An arginine projects from a loop in the GGDEF domain of the Escherichia coli diguanylate cyclase DgcZ, just ahead of a helix bearing exposed hydrophobic side chains. This domain is our target, and the binder is an antibody Fv. All structures and changes in binding here are computed, not measured.

Target sequence: LNLYLMLLDIDRFKLVNDTYGHLIGDVVLRTLATYLASWTRDYETVYRYGGEEFIIIVKAANDEEACRAGVRICQLVDNHAITHSEGHINITVTAGVSRAFPEEPLDVVIGRADRAMYEGKQTGRNRCMFIDE

Starting binder: VH: QVQLVQSGAEVKKPGSSVKVSCKASGGRFILIIISWVRQAPGQGLEYLGEVDGYEGETNYNKKFKGRVTITADKSTSTAYMELSSLRSEDTAVYYCARSEDSVNSRSYPMAYWGQGTMVTVSS VL: DVVMTQSPLSLPVTLGQPASISCRSSQSLLYNNGYRFLNWFQQRPGQSPRRLIYKVSNRDSGVPDRFSGSGSGTDFTLKISRVEAEDVGVYYCMQYAQAEPTFGQGTKLEIK

Here is the predicted structure of the unmutated complex.
């Protein structure tokens, strides 16, 4: 199996905070972390990378399988409302996937995933993009 | 309760401009995107562009990017579409349509439609 | 640009019979992570369009269950299991997986 890095970012999280306040924004972050952990396999580790970003280390046979995993995660987030004290919020994420090669520094792999994620944001958000270079 | 009300019909000369308004009610304006779609007589639907109610971000059909300007005024919950350098082939019904209320409104476009505004361009 | 091609463009149907409308995209939506970004709209005579189906297969509120959507990749289908008189109108698919949404040409459904 090949090693892949998936970088996820919550779409329009500033709008979540501006609409619902920071307390509900924090509920969104914690609930998403729990959902991602439950939707990944035991050998796939979920990391909180920044304020609204997450990293998932994925093992897959090939690039297409890794991309399908990213699409599945985006769809699961889209389809699972986050419940809070005043109702529920449907959020989405945009993901970038990059293959991790043994000789590459981690920040190079993250940078490539970040460019893929940036392209996903520019083409409509709520999607997963892949870049191999 | 969701309602989109557009401004009335217009008759214009070639070379002029038209500005159509779309007032949205029954939701939270910062959570929606308003899209503009036109339909020439007997023809199909054609996307012109869109604007979000939060920060006024736009997207345009590249065919019209030089002639169409779409704006939003969140104090009045109203979007506007202006089409310049009008030609006879711009004669159409112009619709606004809004997304569902969502922080991811771009994934749920055109859920509700206005009544349409007939724009006739004739010499 | 992604071109959406509908077939048939004209669909005469006997009341109570099923109807099927095809929509084909010029690019696969599956590998673009946007295959769920396909809507169906209905426009009855003299009316504004109405969204029927969003994200390929989800019916909007108030849409009868005789309407269903399916498909993936490049091929998408709207089915009406038993056509009723109120179903007369033009049906459009729309992709919004690419930067700008694009509509199919429309399929005119008529009772024969």
């Amino acid at each position: 199996l090949n090693l892949y890095l998936m970088l996820l970012d919550i779409d329009r999280f500033k709008l979540v905070n501006d609409t619902y306040g920071h307390l509900i924004g924090d509920v969104v972050l914690r609930t998403l972390a729990t959902y991602l952990a439950s939707w990944t396999r035991d050998y796939e580790t979920v990391y909180r990378y920044g304020g609204e970003e997450f990293i998932i280390i994925v093992k897959a046979a090939n690039d297409e399988e890794a991309c399908r995993a990213g699409v599945r995660i985006c769809q699961l987030v889209d389809n699972h409302a986050i419940t809070h004290s005043e109702g529920h919020i449907n959020i989405t994420v945009t993901a970038g996937v990059s293959r991790a090669f043994p000789e590459e520094p981690l920040d190079v792999v993250i940078g490539r995933a970040d460019r893929a994620m940036y392209e996903g944001k520019q083409t409509g958000r709520n999607r997963c993009m892949f870049i191999d270079e | 309760q969701v309602q989109l009300v557009q401004s009335g019909a217009e008759v214009k000369k070639p070379g002029s401009s038209v500005k159509v308004s779309c007032k949205a009610s029954g939701g939270r304006f910062i959570l929606i995107i308003i899209s503009w779609v036109r339909q020439a007589p007997g023809q199909g639907l054609e996307y012109l562009g869109e604007v979000d109610g939060y920060e006024g971000e736009t997207n345009y059909n590249k065919k019209f990017k030089g002639r169409v300007t779409i704006t939003a005024d969140k104090s009045t919950s109203t979007a506007y579409m202006e089409l310049s350098s009008l030609r006879s082939e711009d004669t159409a019904v112009y619709y606004c349509a809004r997304s569902e209320d969502s922080v991811n409104s771009r994934s749920y476009p055109m859920a509700y439609w206005g009544q349409g505004t007939m724009v006739t361009v004739s010499s | 640009d992604v071109v959406m091609t509908q077939s048939p463009l004209s669909l005469p149907v006997t009341l109570g019979q099923p109807a099927s409308i095809s929509c084909r995209s010029s690019q696969s939506l599956l590998y673009n992570n946007g295959y769920r970004f396909l809507n169906w709209f209905q426009q009855r005579p003299g009316q504004s369009p109405r969204r029927l189906i969003y994200k390929v297969s989800n019916r909007d509120s108030g849409v009868p269950d005789r309407f269903s959507g399916s498909g993936s990749g490049t091929d998408f289908t709207l089915k009406i299991s038993r056509v009723e008189a109120e179903d007369v109108g033009v049906y459009y698919c729309m992709q919004y997986a690419q930067a700008e949404p694009t509509f199919g040409q429309g399929t005119k459904l008529e009772i024969k």

HC and LC mark the binder's heavy and light chains, and residues without a chain label belong to the target. Numbering is sequential along each chain.

## Trial 1: HC Y108R

HC Y108, in CDR-H3, grazes target D78. Bearing the HC Y108R substitution, the binder is predicted to bind with about unchanged strength. Arginine forms a salt bridge with D78, but the cost of desolvating both charges may cancel the gain. The starting design remains the running best.

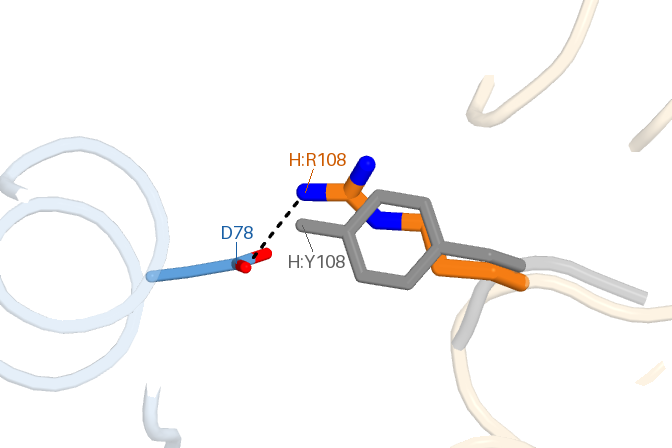
HC Y108R beside D78, with the old side chain gray, the new one orange and the target blue. In every panel, a dashed line is a polar contact in that particular model; the discussion ignores those that don't recur across predictions.

## Trial 2: HC R106S/LC Y31N

HC R106 sits near the like-charged R12, while LC Y31, in CDR-L1, has no stable contact. Under these edits, the modelled interface becomes neither stronger nor weaker. Serine brushes G124 and asparagine brushes R127. Removing the apparent repulsion brings no net benefit in this pairing.

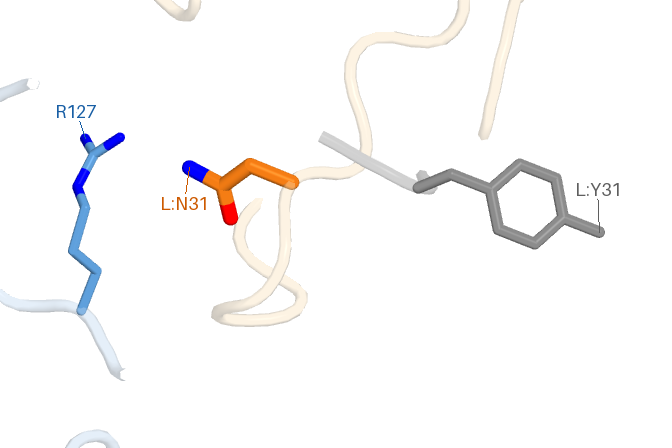
LC Y31N near R127, with the old binder laid onto the new pose.

## Trial 3: LC N32T/A99L

LC N32 lightly touches M129, and LC A99, in CDR-L3, has no steady partner. Predicted binding for the LC N32T/A99L variant is stronger than for the running best. Threonine skims R127, C128 and M129, while leucine packs against T123. Added burial may help, though the edits are not separated here. Both are carried forward.

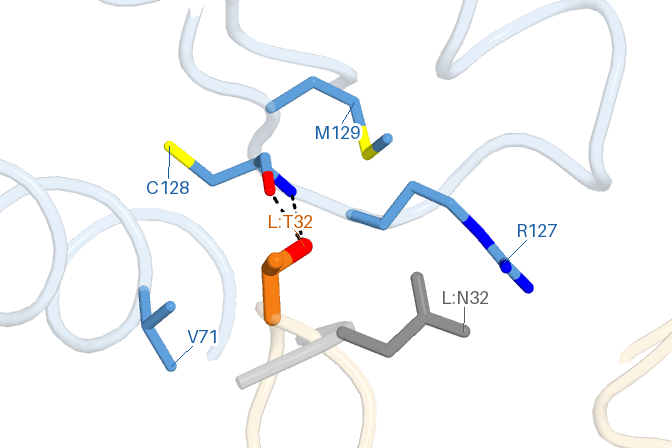
LC N32T with V71, R127, C128 and M129.

## Trial 4: LC L99N

The new LC L99 rests against T123. With LC L99N, the binder appears in the model to bind about as tightly. Asparagine only grazes T123, so leucine's packing seems dispensable, or is offset by new CDR-L1 contacts with Q75. Leucine stays.

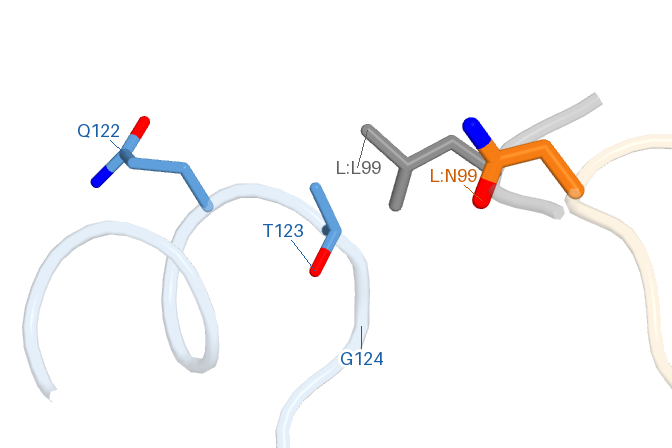
LC L99N with Q122, T123 and G124.

## Trial 5: HC R28V/LC L99N

HC R28, in CDR-H1, lies against T19 and hydrogen-bonds to its backbone, while LC L99 contacts T123. Should both edits be made, recognition is predicted to deteriorate sharply. Valine loses hold of T19, and asparagine again just reaches T123. Since LC L99N alone is neutral, losing the long, hydrogen-bonding arginine is the likelier cause.

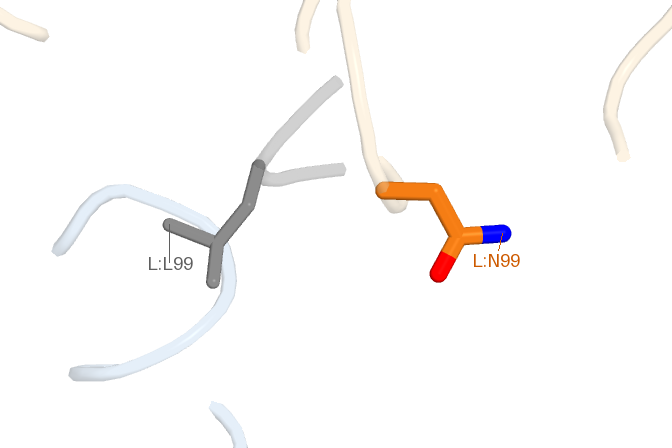
LC L99N, with the old binder laid onto the new pose and no target residue close enough to draw.

## Trial 6: LC N33A

LC N33, in CDR-L1, packs against N126 and R127 and hydrogen-bonds to the N126 backbone. Given LC N33A, predicted binding rises. Alanine makes no lasting contact, but LC Y35 now settles against C74, N126 and R127. A smaller side chain may let the loop fit better, even at the price of a hydrogen bond. The edit is kept.

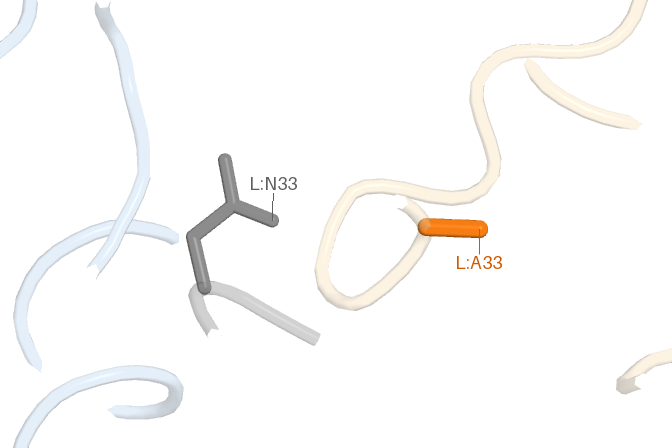
LC N33A, with the old binder laid onto the new pose and no target residue in range.

## Trial 7: HC S107A/LC T32E

HC S107 hydrogen-bonds to N126, and LC T32 now has no steady partner. Bearing these substitutions, the binder is predicted to bind less strongly. Alanine cannot make the hydrogen bond, and glutamate skims R127, C128 and M129 without forming a salt bridge. Either the lost hydroxyl or the unpaired charge could be responsible.

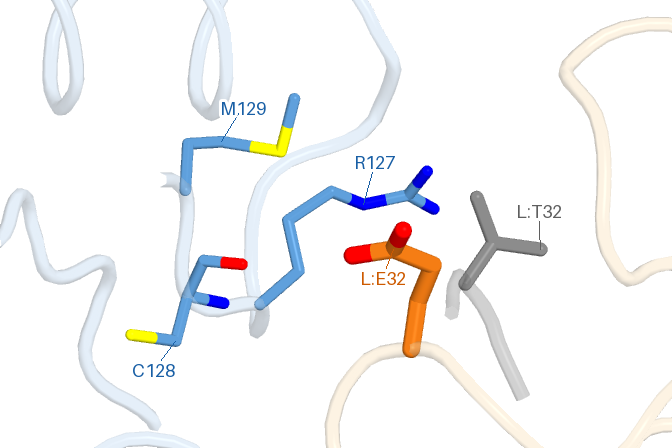
LC T32E with R127, C128 and M129.

## Trial 8: LC Y35D

LC Y35 lies across C74, Q75, N126 and R127. Under LC Y35D, the interface is expected to become neither stronger nor weaker. Aspartate keeps none of these contacts. The ring apparently contributes little, which cautions against crediting its packing for the gain in trial 6.

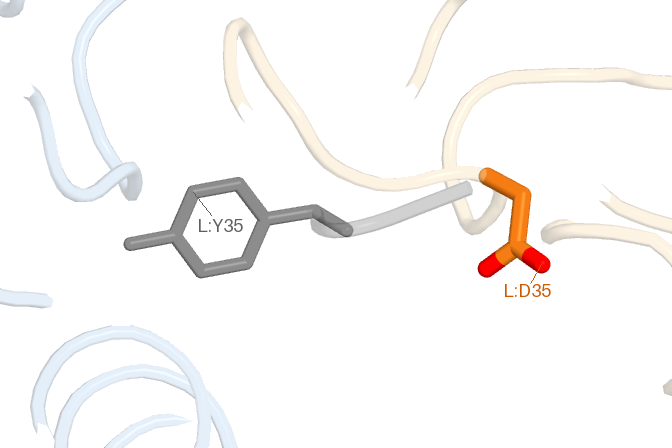
LC Y35D, with the old binder laid onto the new pose and no target residue near enough to show.

## Trial 9: HC N104H

HC N104, in CDR-H3, sits against T92. Computed binding for the HC N104H variant is far weaker than for the running best. Histidine packs and hydrogen-bonds along the backbone of N90, I91 and T92, but HC S107 and HC Y108 lose their bonds to N126 and D78. The larger ring may gain its contacts by displacing the rest of the loop.

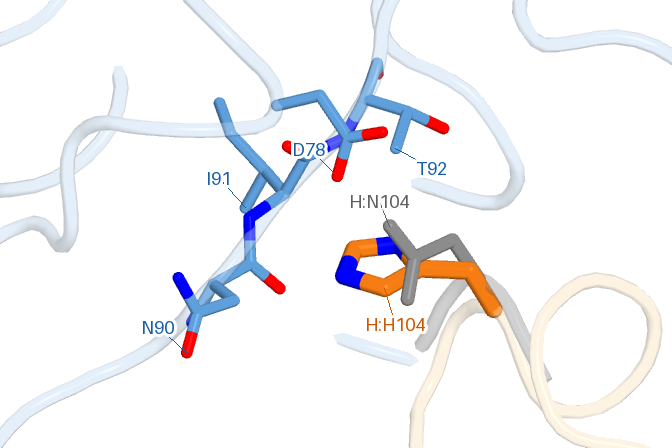
HC N104H with D78, N90, I91 and T92.

## Trial 10: LC F37Q

LC F37, in CDR-L1, makes glancing contact with N126 and R127. With LC F37Q, the binder is predicted to bind about as tightly. Glutamine grazes only N126. The same CDR-H3 hydrogen bonds vanish as in trial 9, so either new contacts elsewhere compensate or those bonds alone do not explain that drop.

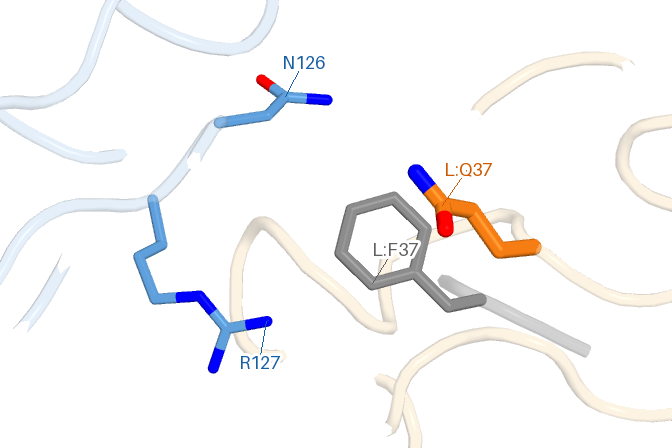
LC F37Q with N126 and R127.

## Trial 11: HC V103Q

HC V103, in CDR-H3, nestles against R12 and V16. Should HC V103Q be made, recognition is expected to deteriorate. Glutamine keeps V16 and reaches I89 but gives up R12, while CDR-H1 loses contacts with T19. A longer, polar side chain probably fits this largely hydrophobic spot less well.

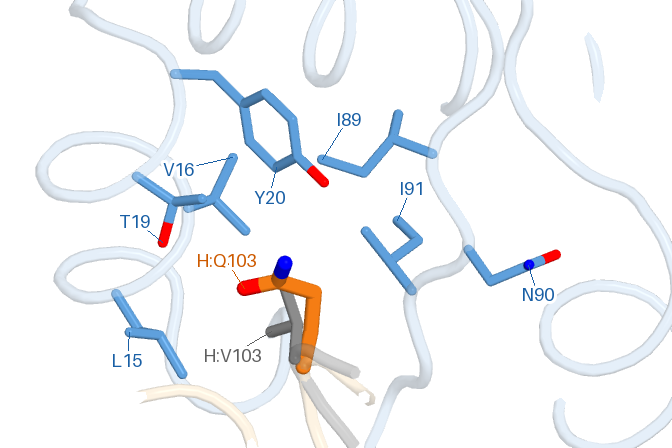
HC V103Q with surrounding residues including L15, V16, Y20 and I89.

## Trial 12: HC D52E/LC Y35D

HC D52, in CDR-H2, forms a salt bridge with R12, and LC Y35 covers C74, Q75, N126 and R127. Given both edits, predicted binding drops. Glutamate retains the salt bridge, while LC D35 again loses contact. Because LC Y35D alone is neutral, suspicion falls on glutamate's extra length or on the combination.

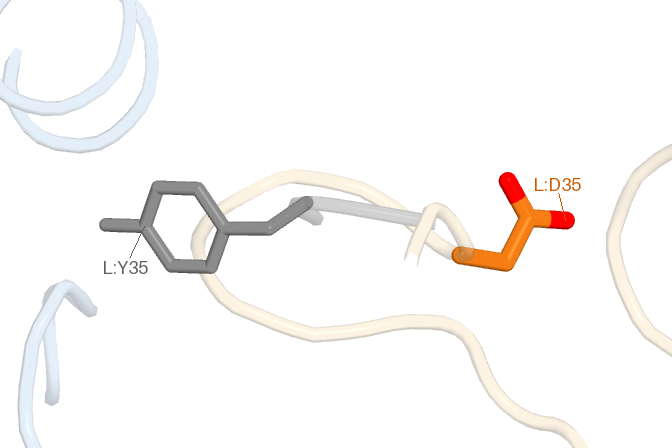
LC Y35D, with the old binder superposed on the new pose and no target residue in range.

## Trial 13: HC V103Y

The running best still has HC V103 against R12 and V16. Bearing HC V103Y, the binder is predicted to bind much less strongly. Tyrosine touches L15, V16, Y20 and I89, yet packing with R12 and CDR-H1 contacts with T19 are lost, as with glutamine. Both results suggest that this position suits a compact side chain.

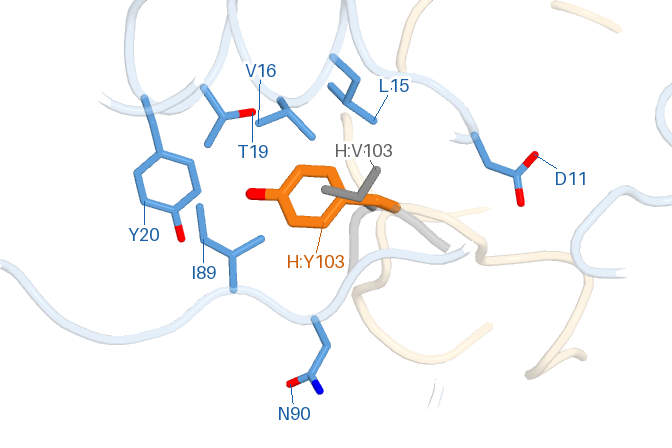
HC V103Y with surrounding residues including L15, V16, Y20 and I89.

## Trial 14: LC Y35L

LC Y35 again starts on C74, Q75, N126 and R127. Under LC Y35L, the modelled interface stays about as strong. Leucine retains only R127. With both an acid and an aliphatic residue tolerated, this position seems permissive.

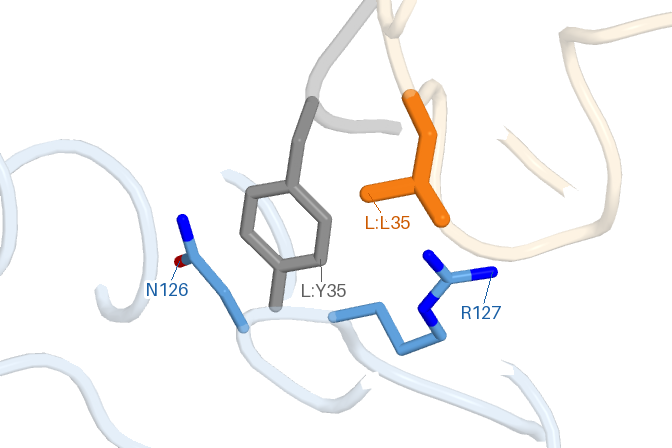
LC Y35L with N126 and R127, the old binder laid onto the new pose.

## Trial 15: HC R28I

HC R28 holds T19 through packing and a bond to its backbone. Predicted binding for the HC R28I variant is weaker than for the running best. Isoleucine, like valine, makes no stable contact, presumably because it lacks arginine's reach and hydrogen-bond donors.

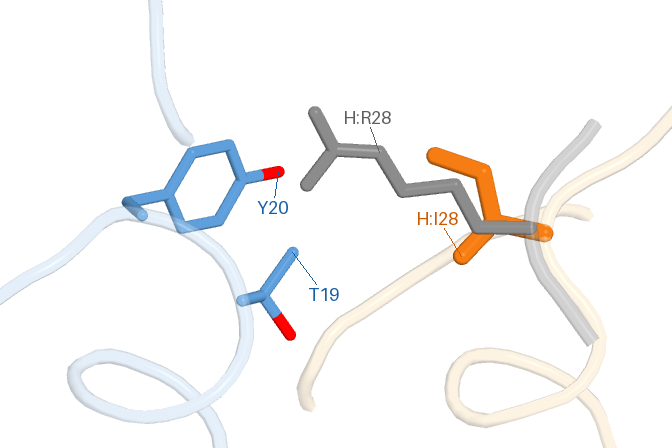
HC R28I with T19 and Y20.

## Trial 16: LC K55Y

LC K55, in CDR-L2, forms a salt bridge with D78. With LC K55Y, the binder appears in the model to bind slightly more tightly. Tyrosine packs against D78 and hydrogen-bonds to both D78 and N126. Linking the helix and loop this way may be worth a little more than the charge pair. The edit is carried forward.

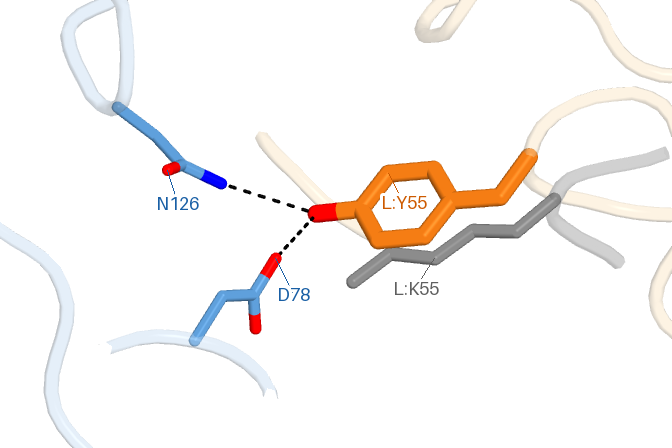
LC K55Y with D78 and N126.

## Trial 17: HC Y54W

HC Y54, in CDR-H2, hydrogen-bonds to K14 and D18 and lies against L15 and D18. Should HC Y54W be made, recognition is predicted to deteriorate. Tryptophan packs against K14 and L15 and still bonds to D18, but no longer to K14. A likely reason is that tyrosine's hydroxyl can both donate and accept, whereas the indole NH only donates.

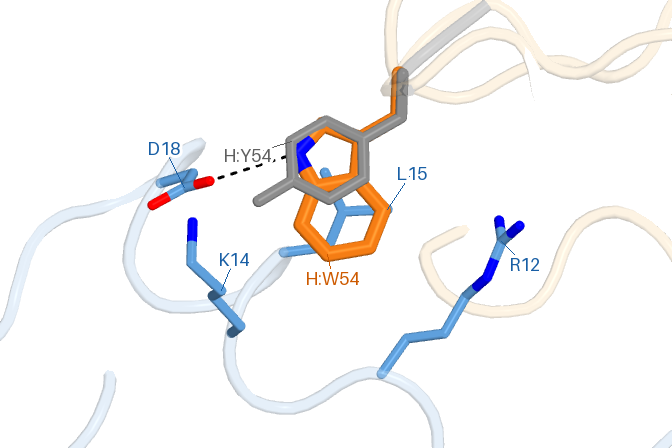
HC Y54W with R12, K14, L15 and D18.

## Trial 18: LC T32Y

LC T32 now brushes V71, R127, C128 and M129. Given LC T32Y, predicted binding rises slightly. The ring packs against M129, and HC I30 regains L15. Aromatic rings pair well with methionine, which may explain the small gain. The edit is kept.

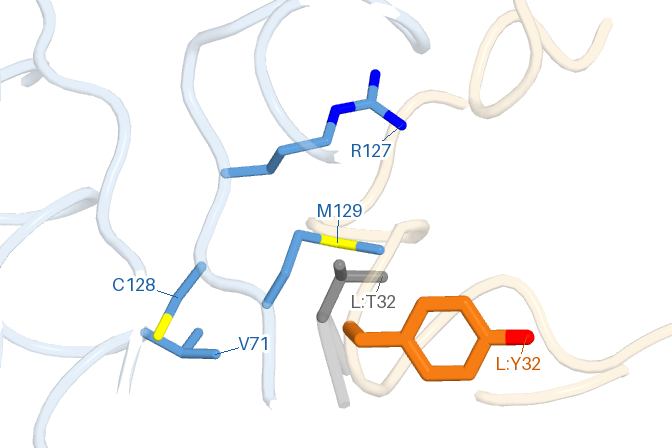
LC T32Y with V71, R127, C128 and M129.

## Trial 19: HC I30D

HC I30, in CDR-H1, rests on L15. Bearing HC I30D, the binder is predicted to bind with about unchanged strength. Aspartate only skims L15 and T19, and HC L31 loses its packing too. The contacts do not explain why this costs so little. Isoleucine stays.

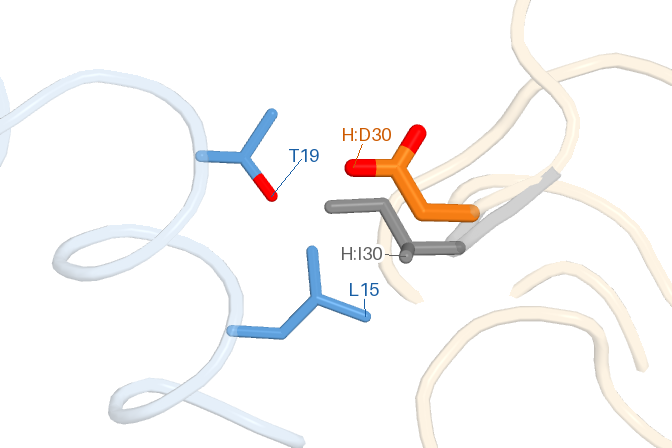
HC I30D with L15 and T19.

## The overall best design

The best design carries LC N32Y/N33A/K55Y/A99L with an unchanged heavy chain. It is predicted to bind far better than the start, and its interface is modelled with confidence.

Final binder: VH: QVQLVQSGAEVKKPGSSVKVSCKASGGRFILIIISWVRQAPGQGLEYLGEVDGYEGETNYNKKFKGRVTITADKSTSTAYMELSSLRSEDTAVYYCARSEDSVNSRSYPMAYWGQGTMVTVSS VL: DVVMTQSPLSLPVTLGQPASISCRSSQSLLYYAGYRFLNWFQQRPGQSPRRLIYYVSNRDSGVPDRFSGSGSGTDFTLKISRVEAEDVGVYYCMQYAQLEPTFGQGTKLEIK

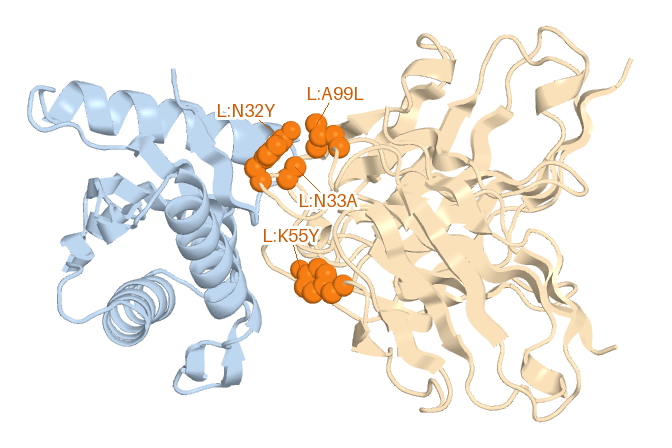
The final complex, with the target pale blue, the binder pale orange and side chains that differ from the start as orange spheres.

## What this target wants

Around R12 and the adjoining helix, the predictions favor a close fit from the heavy chain: compact HC V103 against R12 and V16, HC Y54 bonding to K14 and D18, and probably the short acid HC D52 opposite R12. They also prefer HC N104 to histidine beside T92, and HC R28 to branched hydrophobic residues, although that arginine has no steady contact in the final model.

In the light chain, they favor a small residue at LC 33 and, more modestly, tyrosines at LC 55, linking D78 and N126, and at LC 32, against M129. LC 35, LC 37, LC 99, HC 30 and HC 108 tolerate the single edits tried.

The main thing to avoid is extra bulk at HC 54, HC 103 and HC 104, where larger side chains weaken predicted binding even when they touch more of the target.